# Reshaping a minibinder for a helix-turn-helix protein

The starting design was a helical, 71-residue minibinder set against a helix-turn-helix domain-containing protein.

Target sequence: MAAEKPGDRSGAVSNATPGSQFLTVAEVASLMRVSKMTVYRLVHSGELPAVRVGRSFRVHAKAVHDYLETSYFDVG

Starting binder: GPEEIEARFSPEKRRTLARVRREARRARSKRQARRIVRRVRRRFAGSTIFMIVVIVPVRNIYRAAQAAANQ

The two are predicted to dock like this:
């Protein structure tokens, strides 16, 4: 298992499995158009569920979707 | 980043996103914003990443409407 990928790769998300992706904090920040600091704050507060994978956080795409729906749309 | 994610969308999804962005720029109310998202969800409910990308431009409508309501 060659786990040497210290971020020297371009296009890393092109091979992601559709429909059930886990996202990095950087990807979440990019999709939501907010800073990484904002995403870390949401994770630490529990508002955005995340899992630790090694030394980093991963956020399920559904959690991001649900956060945006709940935070910005009061569906009635 | 978001450009790489969008490149993976089907042509139909890309056309839909362009329309959403135009509609979001013109929408002036929460009701209009909800209608945009609901229409897209009806067709693309199983595409979670796509729905995230759709919701973000609509978010600005809610923020503008919220600010106006607080005035």
């Amino acid at each position: 298992m060659a786990a040497e990928k210290p971020g020297d790769r371009s296009g890393a998300v092109s091979n992601a499995t559709p429909g059930s992706q886990f996202l990095t904090v950087a990807e979440v920040a990019s999709l939501m158009r907010v800073s990484k600091m904002t995403v870390y704050r949401l994770v630490h507060s529990g508002e955005l569920p995340a899992v630790r994978v090694g030394r980093s956080f991963r956020v399920h795409a559904k959690a991001v979707h649900d956060y945006l729906e709940t935070s910005y749309f009061d569906v009635g | 980043g978001p450009e790489e994610i969008e490149a993976r969308f089907s042509p139909e999804k890309r056309r839909t996103l362009a329309r959403v962005r135009r509609e979001a720029r013109r929408a002036r109310s929460k009701r209009q914003a909800r209608r945009i998202v609901r229409r897209v969800r009806r067709r693309f409910a199983g595409s979670t990443i796509f729905m995230i990308v759709v919701i973000v431009p609509v978010r600005n409508i809610y923020r503008a409407a919220q600010a106006a309501a607080n005035q």

Every structure and outcome here was inferred by computation, not observed in an experiment.

The binder's fourth helix formed most of the interface. Its Ile49, Ile52, Ile55 and Val56 covered a largely nonpolar target surface that included Leu23, Leu31, Met32, Val64, His65 and Leu68, while its Arg59 and Tyr62 met target Tyr72. Binder Arg34, Val37 and Val58 gathered around target Phe73, and binder Arg41 formed a salt bridge with target Glu69.

Each mutant was built from, and compared with, the best design so far, called the reference.

## 1. S47D

S47D outperformed the starting design in silico and became the reference. Neither serine nor aspartate at this binder loop position made steady contact with the target, and binder Ile52 lost touch with target Leu31. The contacts did not explain the gain.

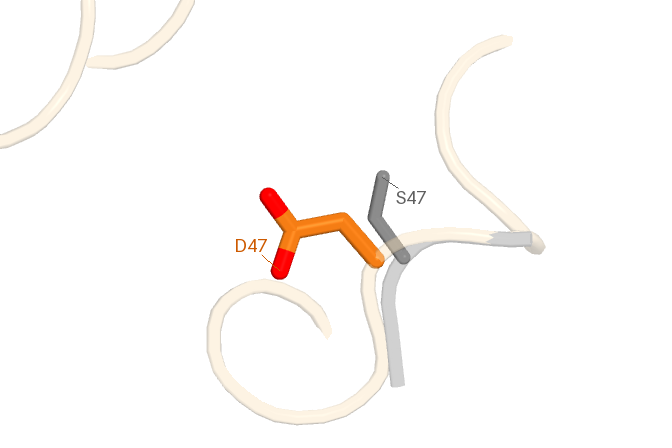
S47D, with the old side chain gray and the new one orange; target residues, blue in these close-ups, are too distant to appear. The close-ups each come from a single predicted structure, whose polar contacts are dashed; only those that persist from model to model count as bonds in the text.

## 2. N60E

Predicted affinity was lower with N60E, so it was set aside. Neither side chain engaged the target steadily from this spot on helix 4. Nearby, however, binder Arg59 lost its hydrogen bond to the backbone of target Met32, and binder Tyr62 left target Tyr72 and Phe73, suggesting an indirect cost.

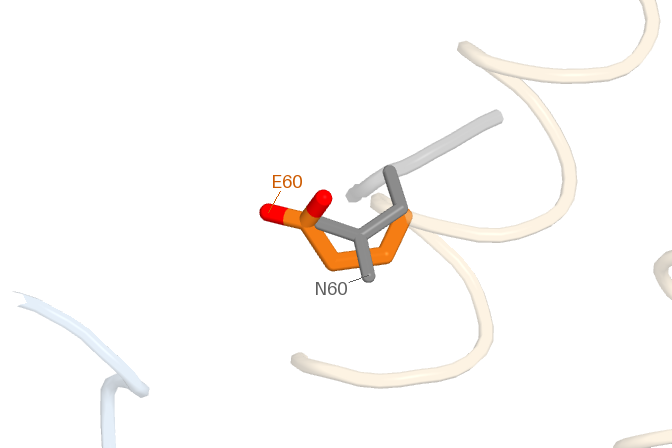
N60E, with no target residue near enough to draw.

## 3. V58P

V58P made a poorer predicted binder. Valine had rested against target Phe73, whereas proline found no lasting partner. The binder shifted, and its Arg59 lost the hydrogen bond to target Met32. Proline lacks the backbone hydrogen that helps hold a helix together, so it may also have distorted helix 4.

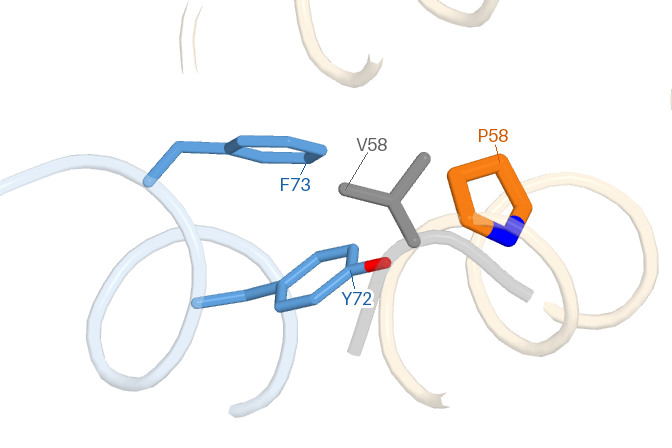
V58P beside target Tyr72 and Phe73.

## 4. R59H

R59H left predicted affinity about the same, and the reference stood. Histidine stayed against target Tyr72 and hydrogen-bonded to its backbone, in place of arginine's bond to target Met32. Binder Ile52 and Val56 gained contacts with target Leu31 and Leu68, respectively, while binder Tyr62 lost its aromatic packing. These changes may have offset one another.

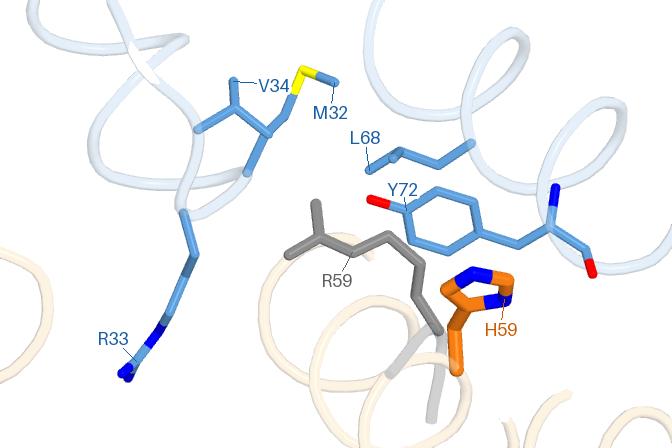
R59H with target Met32, Arg33 and Tyr72.

## 5. I5E

The I5E mutant performed much like the reference in silico and was not kept. Isoleucine on helix 1 had touched target Leu31, but glutamate made no steady contact, and binder Ile55 also parted from target Phe73. The helix 1 contact therefore appeared dispensable.

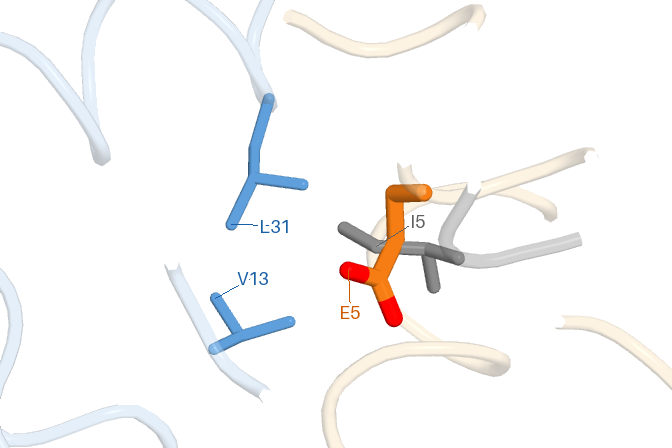
I5E near target Val13 and Leu31.

## 6. I52E

With I52E, predicted affinity was far lower. Isoleucine had nestled among target Ala61, Val64 and His65, at the heart of the helix 4 interface, and the mutant could not be placed reliably on the target. Burying a charge means stripping away its water, a cost this largely nonpolar patch probably could not repay.

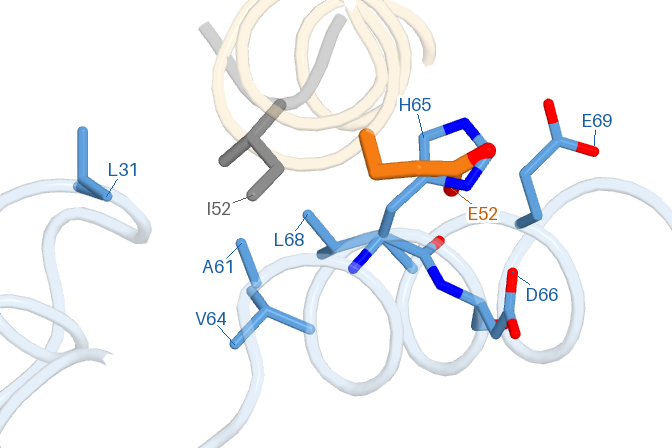
I52E overlaid on the reference pose, among target Leu31, Ala61, Val64 and His65.

## 7. R41N, I49L, M51W and I55V

Together, R41N, I49L, M51W and I55V underperformed by a wide margin in silico. Binder Leu49 kept target Leu23 and added Gln21. The tryptophan lay against target His65, Leu68 and Glu69, where methionine had only grazed His65.

However, asparagine gave up the salt bridge to target Glu69, and the shorter Val55 lost target Leu68 and Phe73. The binder shifted, and its Val58 also left Phe73. The bulky tryptophan may have displaced the helix, though no replacement could be blamed individually.

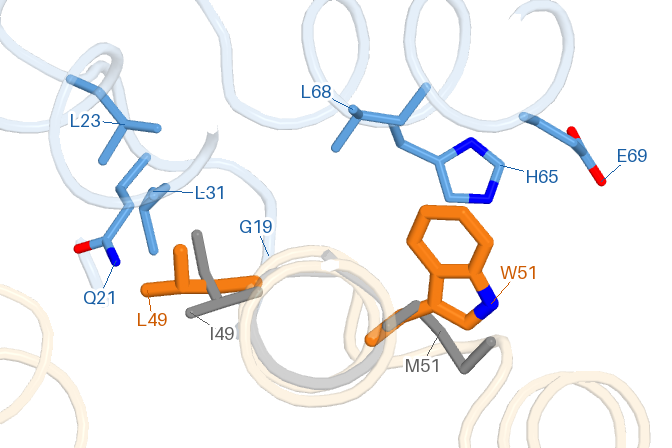
I49L and M51W with target Gln21, Leu23, His65, Leu68 and Glu69.

## 8. R41V, I49E, V58L and Y62F

Combining R41V, I49E, V58L and Y62F gave a much poorer predicted binder, with no dependable bound arrangement. The replacements removed the groups behind the salt bridge to target Glu69 and a hydrogen bond to the backbone of target Tyr72, and enlarged a side chain beside target Phe73. They also put a charge where isoleucine had met target Leu23, a plausible but unisolated cause.

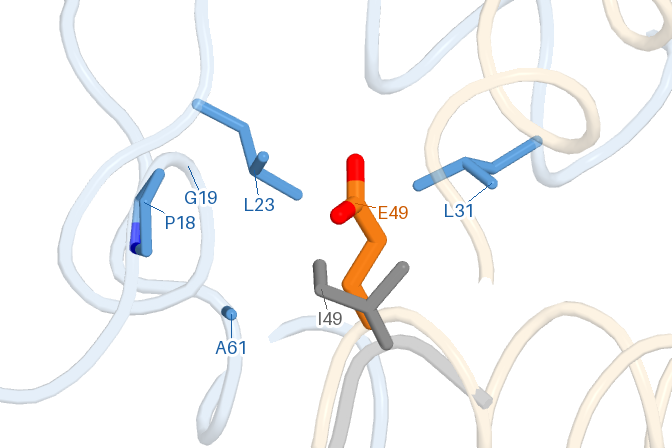
I49E near target Pro18, Leu23 and Leu31.

## 9. R25A, R59H, N60E and R63E

Predicted affinity was higher with R25A, R59H, N60E and R63E, and all four joined the reference. Position 25, on helix 2, had no steady target contact before or after. Binder His59 stayed against target Tyr72 without arginine's bond to Met32, binder Glu60 brushed target Arg33, and binder Glu63 lost arginine's hydrogen bond to Tyr72. Binder Ile55 traded target Phe73 for Tyr72, while binder Tyr62 stopped packing against both.

Alone, R59H had been neutral and N60E harmful, so the gain seemed to need the other replacements or the combination. Reducing the binder's considerable positive charge may have eased its approach to target Arg33.

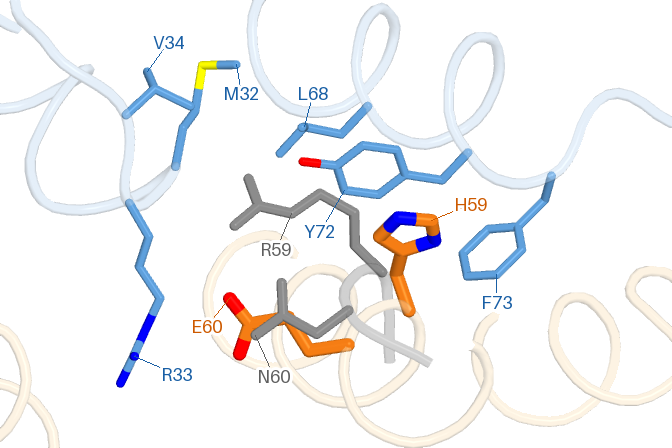
R59H and N60E with target Met32, Arg33 and Tyr72.

## 10. V37I, R41Q, V56K and V58A

The mutant carrying V37I, R41Q, V56K and V58A greatly underperformed in silico, and its placement became uncertain. Binder Val56 had sat against target Met32, Arg33 and Leu68, where lysine would probably face both burial and a like charge. The other replacements altered two neighbours of target Phe73 and removed the charge paired with target Glu69, so the cause remained unresolved.

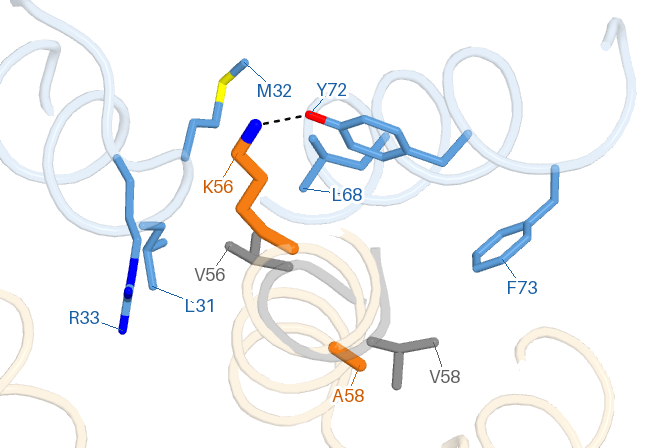
V56K and V58A with target Met32, Arg33, Leu68 and Phe73.

## 11. Q32E and P57S

Q32E with P57S produced a far better predicted binder, which became the reference. Neither position contacted the target steadily before or after, although binder Ile55 regained target Phe73. Removing proline may have let helix 4 settle more regularly, and glutamate may have suited the arginine-rich helix 3. Neither replacement was tested alone.

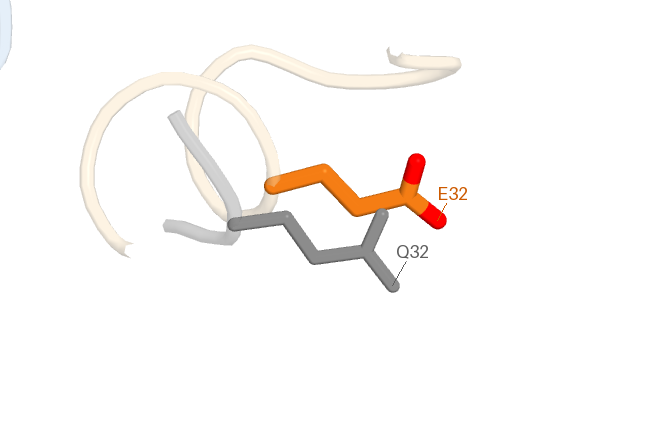
Q32E, with no target residue close enough to show.

## 12. R34L, R41I, M51V and V56S

Predicted affinity was much lower after R34L, R41I, M51V and V56S. Binder Leu34 still reached target Phe73, and binder Val51 leaned on target His65. Isoleucine at 41 lost arginine's hydrogen bond to target His65 and its salt bridge to Glu69. Serine at 56 exchanged valine's packing against target Met32 and Arg33 for a hydrogen bond to the backbone of target Leu31. That may have been a poor trade, though its effect was not isolated.

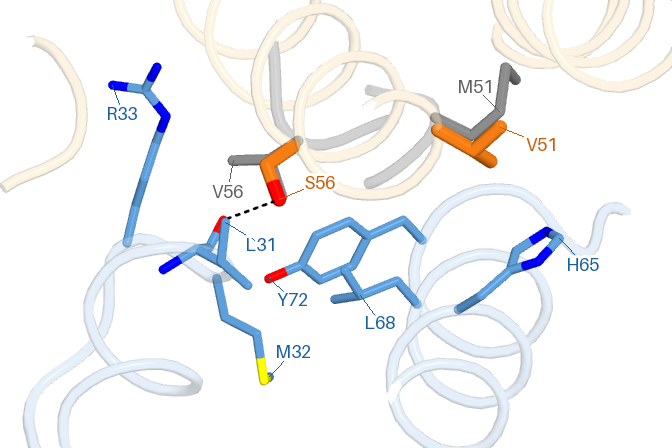
V56S and M51V with target Leu31, Met32, Arg33 and His65.

## 13. V56Y

V56Y alone made a far poorer predicted binder. Tyrosine kept valine's contacts with target Met32 and Arg33 and even reached Tyr72. Yet binder Ile49 lost target Gln21, and binder Glu60 no longer lay against target Arg33. The large ring probably fitted badly where a compact side chain had sat.

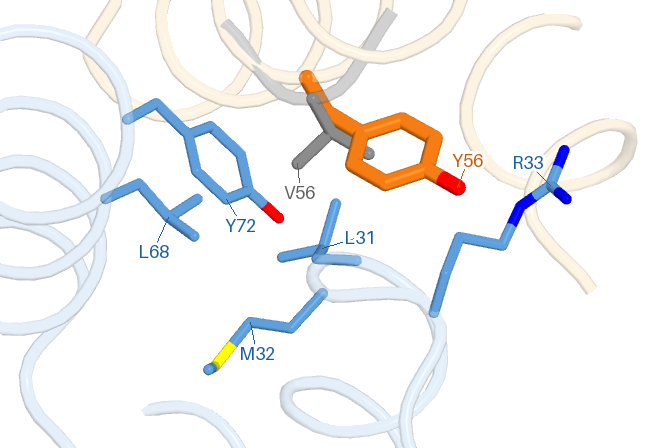
V56Y beside target Met32, Arg33 and Tyr72.

## 14. A33V, R34W, I52W and I55V

As a set, A33V, R34W, I52W and I55V underperformed severely in silico, and no reliable complex emerged. Binder Ile52 had fitted among target Leu31, Val64 and His65, possibly too tight a space for tryptophan. The other three positions all bordered target Phe73, so disruption there could also have contributed.

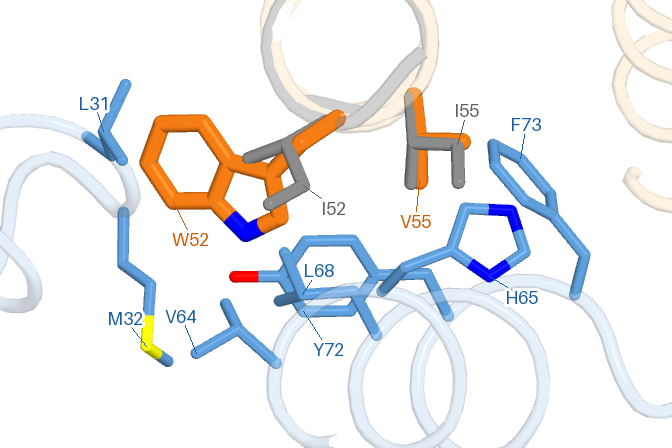
I52W and I55V overlaid on the reference pose, with target Leu31, Val64, His65, Leu68 and Phe73.

## 15. R41S

Predicted affinity barely moved with R41S, and the reference kept its arginine. Serine on helix 3 lost both the hydrogen bond to target His65 and the salt bridge to target Glu69. Such polar pairs compete with water and often add little net stability. This suggested that the earlier mutants involving position 41 suffered mainly from their other replacements.

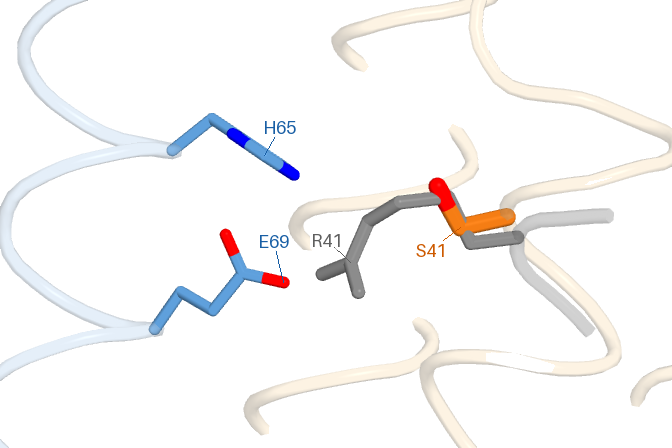
R41S opposite target His65 and Glu69.

## 16. I61S

I61S roughly matched the reference in silico and was not carried forward. Neither side chain at this helix 4 position held a target contact, although binder Pro2 gained one with target Arg33. This isoleucine apparently mattered little to the interface.

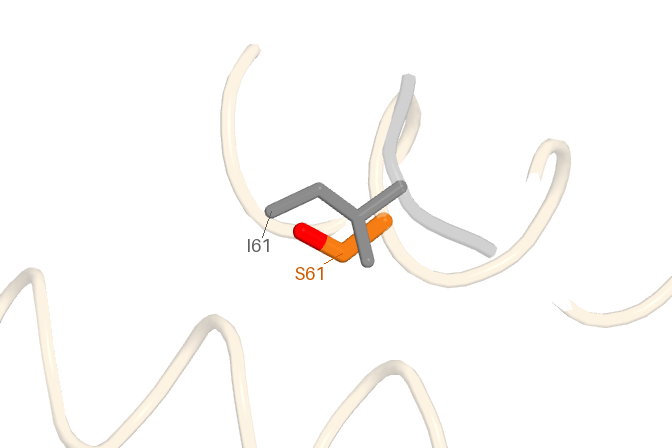
I61S, with no target residue within drawing range.

## 17. R34K and V37G

The pair R34K and V37G lowered predicted affinity and was dropped. Lysine preserved the contact with target Phe73, but glycine lost valine's hold on that ring, and binder Arg41 lost its hydrogen bond to target His65. Glycine may have left a gap and loosened helix 3, though the two replacements were not separated.

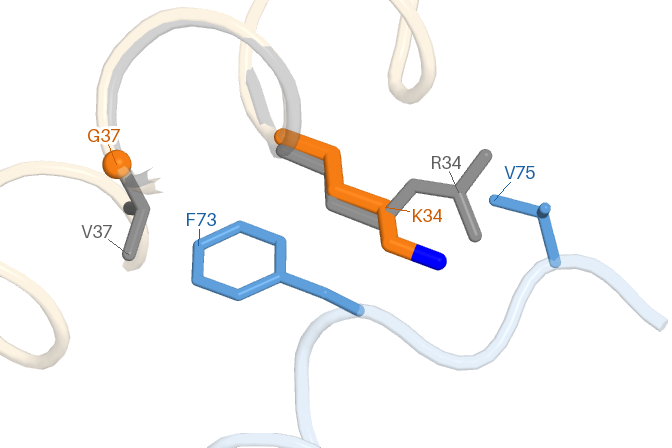
R34K and V37G near target Phe73 and Val75.

## What the predictions favor

The best design was mutant 11, a far better predicted binder than the start, with a confidently modelled interface. It carried R25A, Q32E, S47D, P57S, R59H, N60E and R63E.

Final binder: GPEEIEARFSPEKRRTLARVRREAARARSKREARRIVRRVRRRFAGDTIFMIVVIVSVHEIYEAAQAAANQ

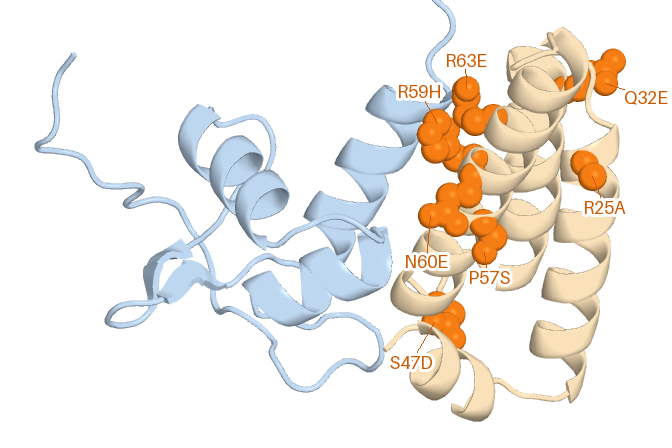
The final complex, with the target pale blue, the binder pale orange and side chains that differ from the start as orange spheres.

The predictions favor a helix bearing medium-sized nonpolar side chains. Binder Ile49 met target Gln21, Leu23 and Leu31; binder Ile52 met target Leu31, Val64 and His65; binder Ile55 met target His65, Leu68 and Phe73; and binder Val56 met target Met32 and Arg33. The clearest things to avoid are glutamate at 52 and a bulky ring at 56. Combined mutants also cautioned against charge at 49, bulk at 52, a shorter side chain at 55 and polar residues at 56.

Around that core, the predictions favor keeping binder Val37 and Val58 against target Phe73, without glycine or proline in those helical positions. Binder position 59 accepted histidine or arginine beside target Tyr72. Binder Glu60 ended in a salt bridge with target Arg33, although it was favorable only as part of a combination. Binder Ile5, Arg41 and Ile61 each tolerated a polar substitute.

Every predicted gain left the nonpolar core residues unchanged. Against this target, the predictions favor preserving that core and tuning its surroundings, plausibly through less excess positive charge and a proline-free binding helix.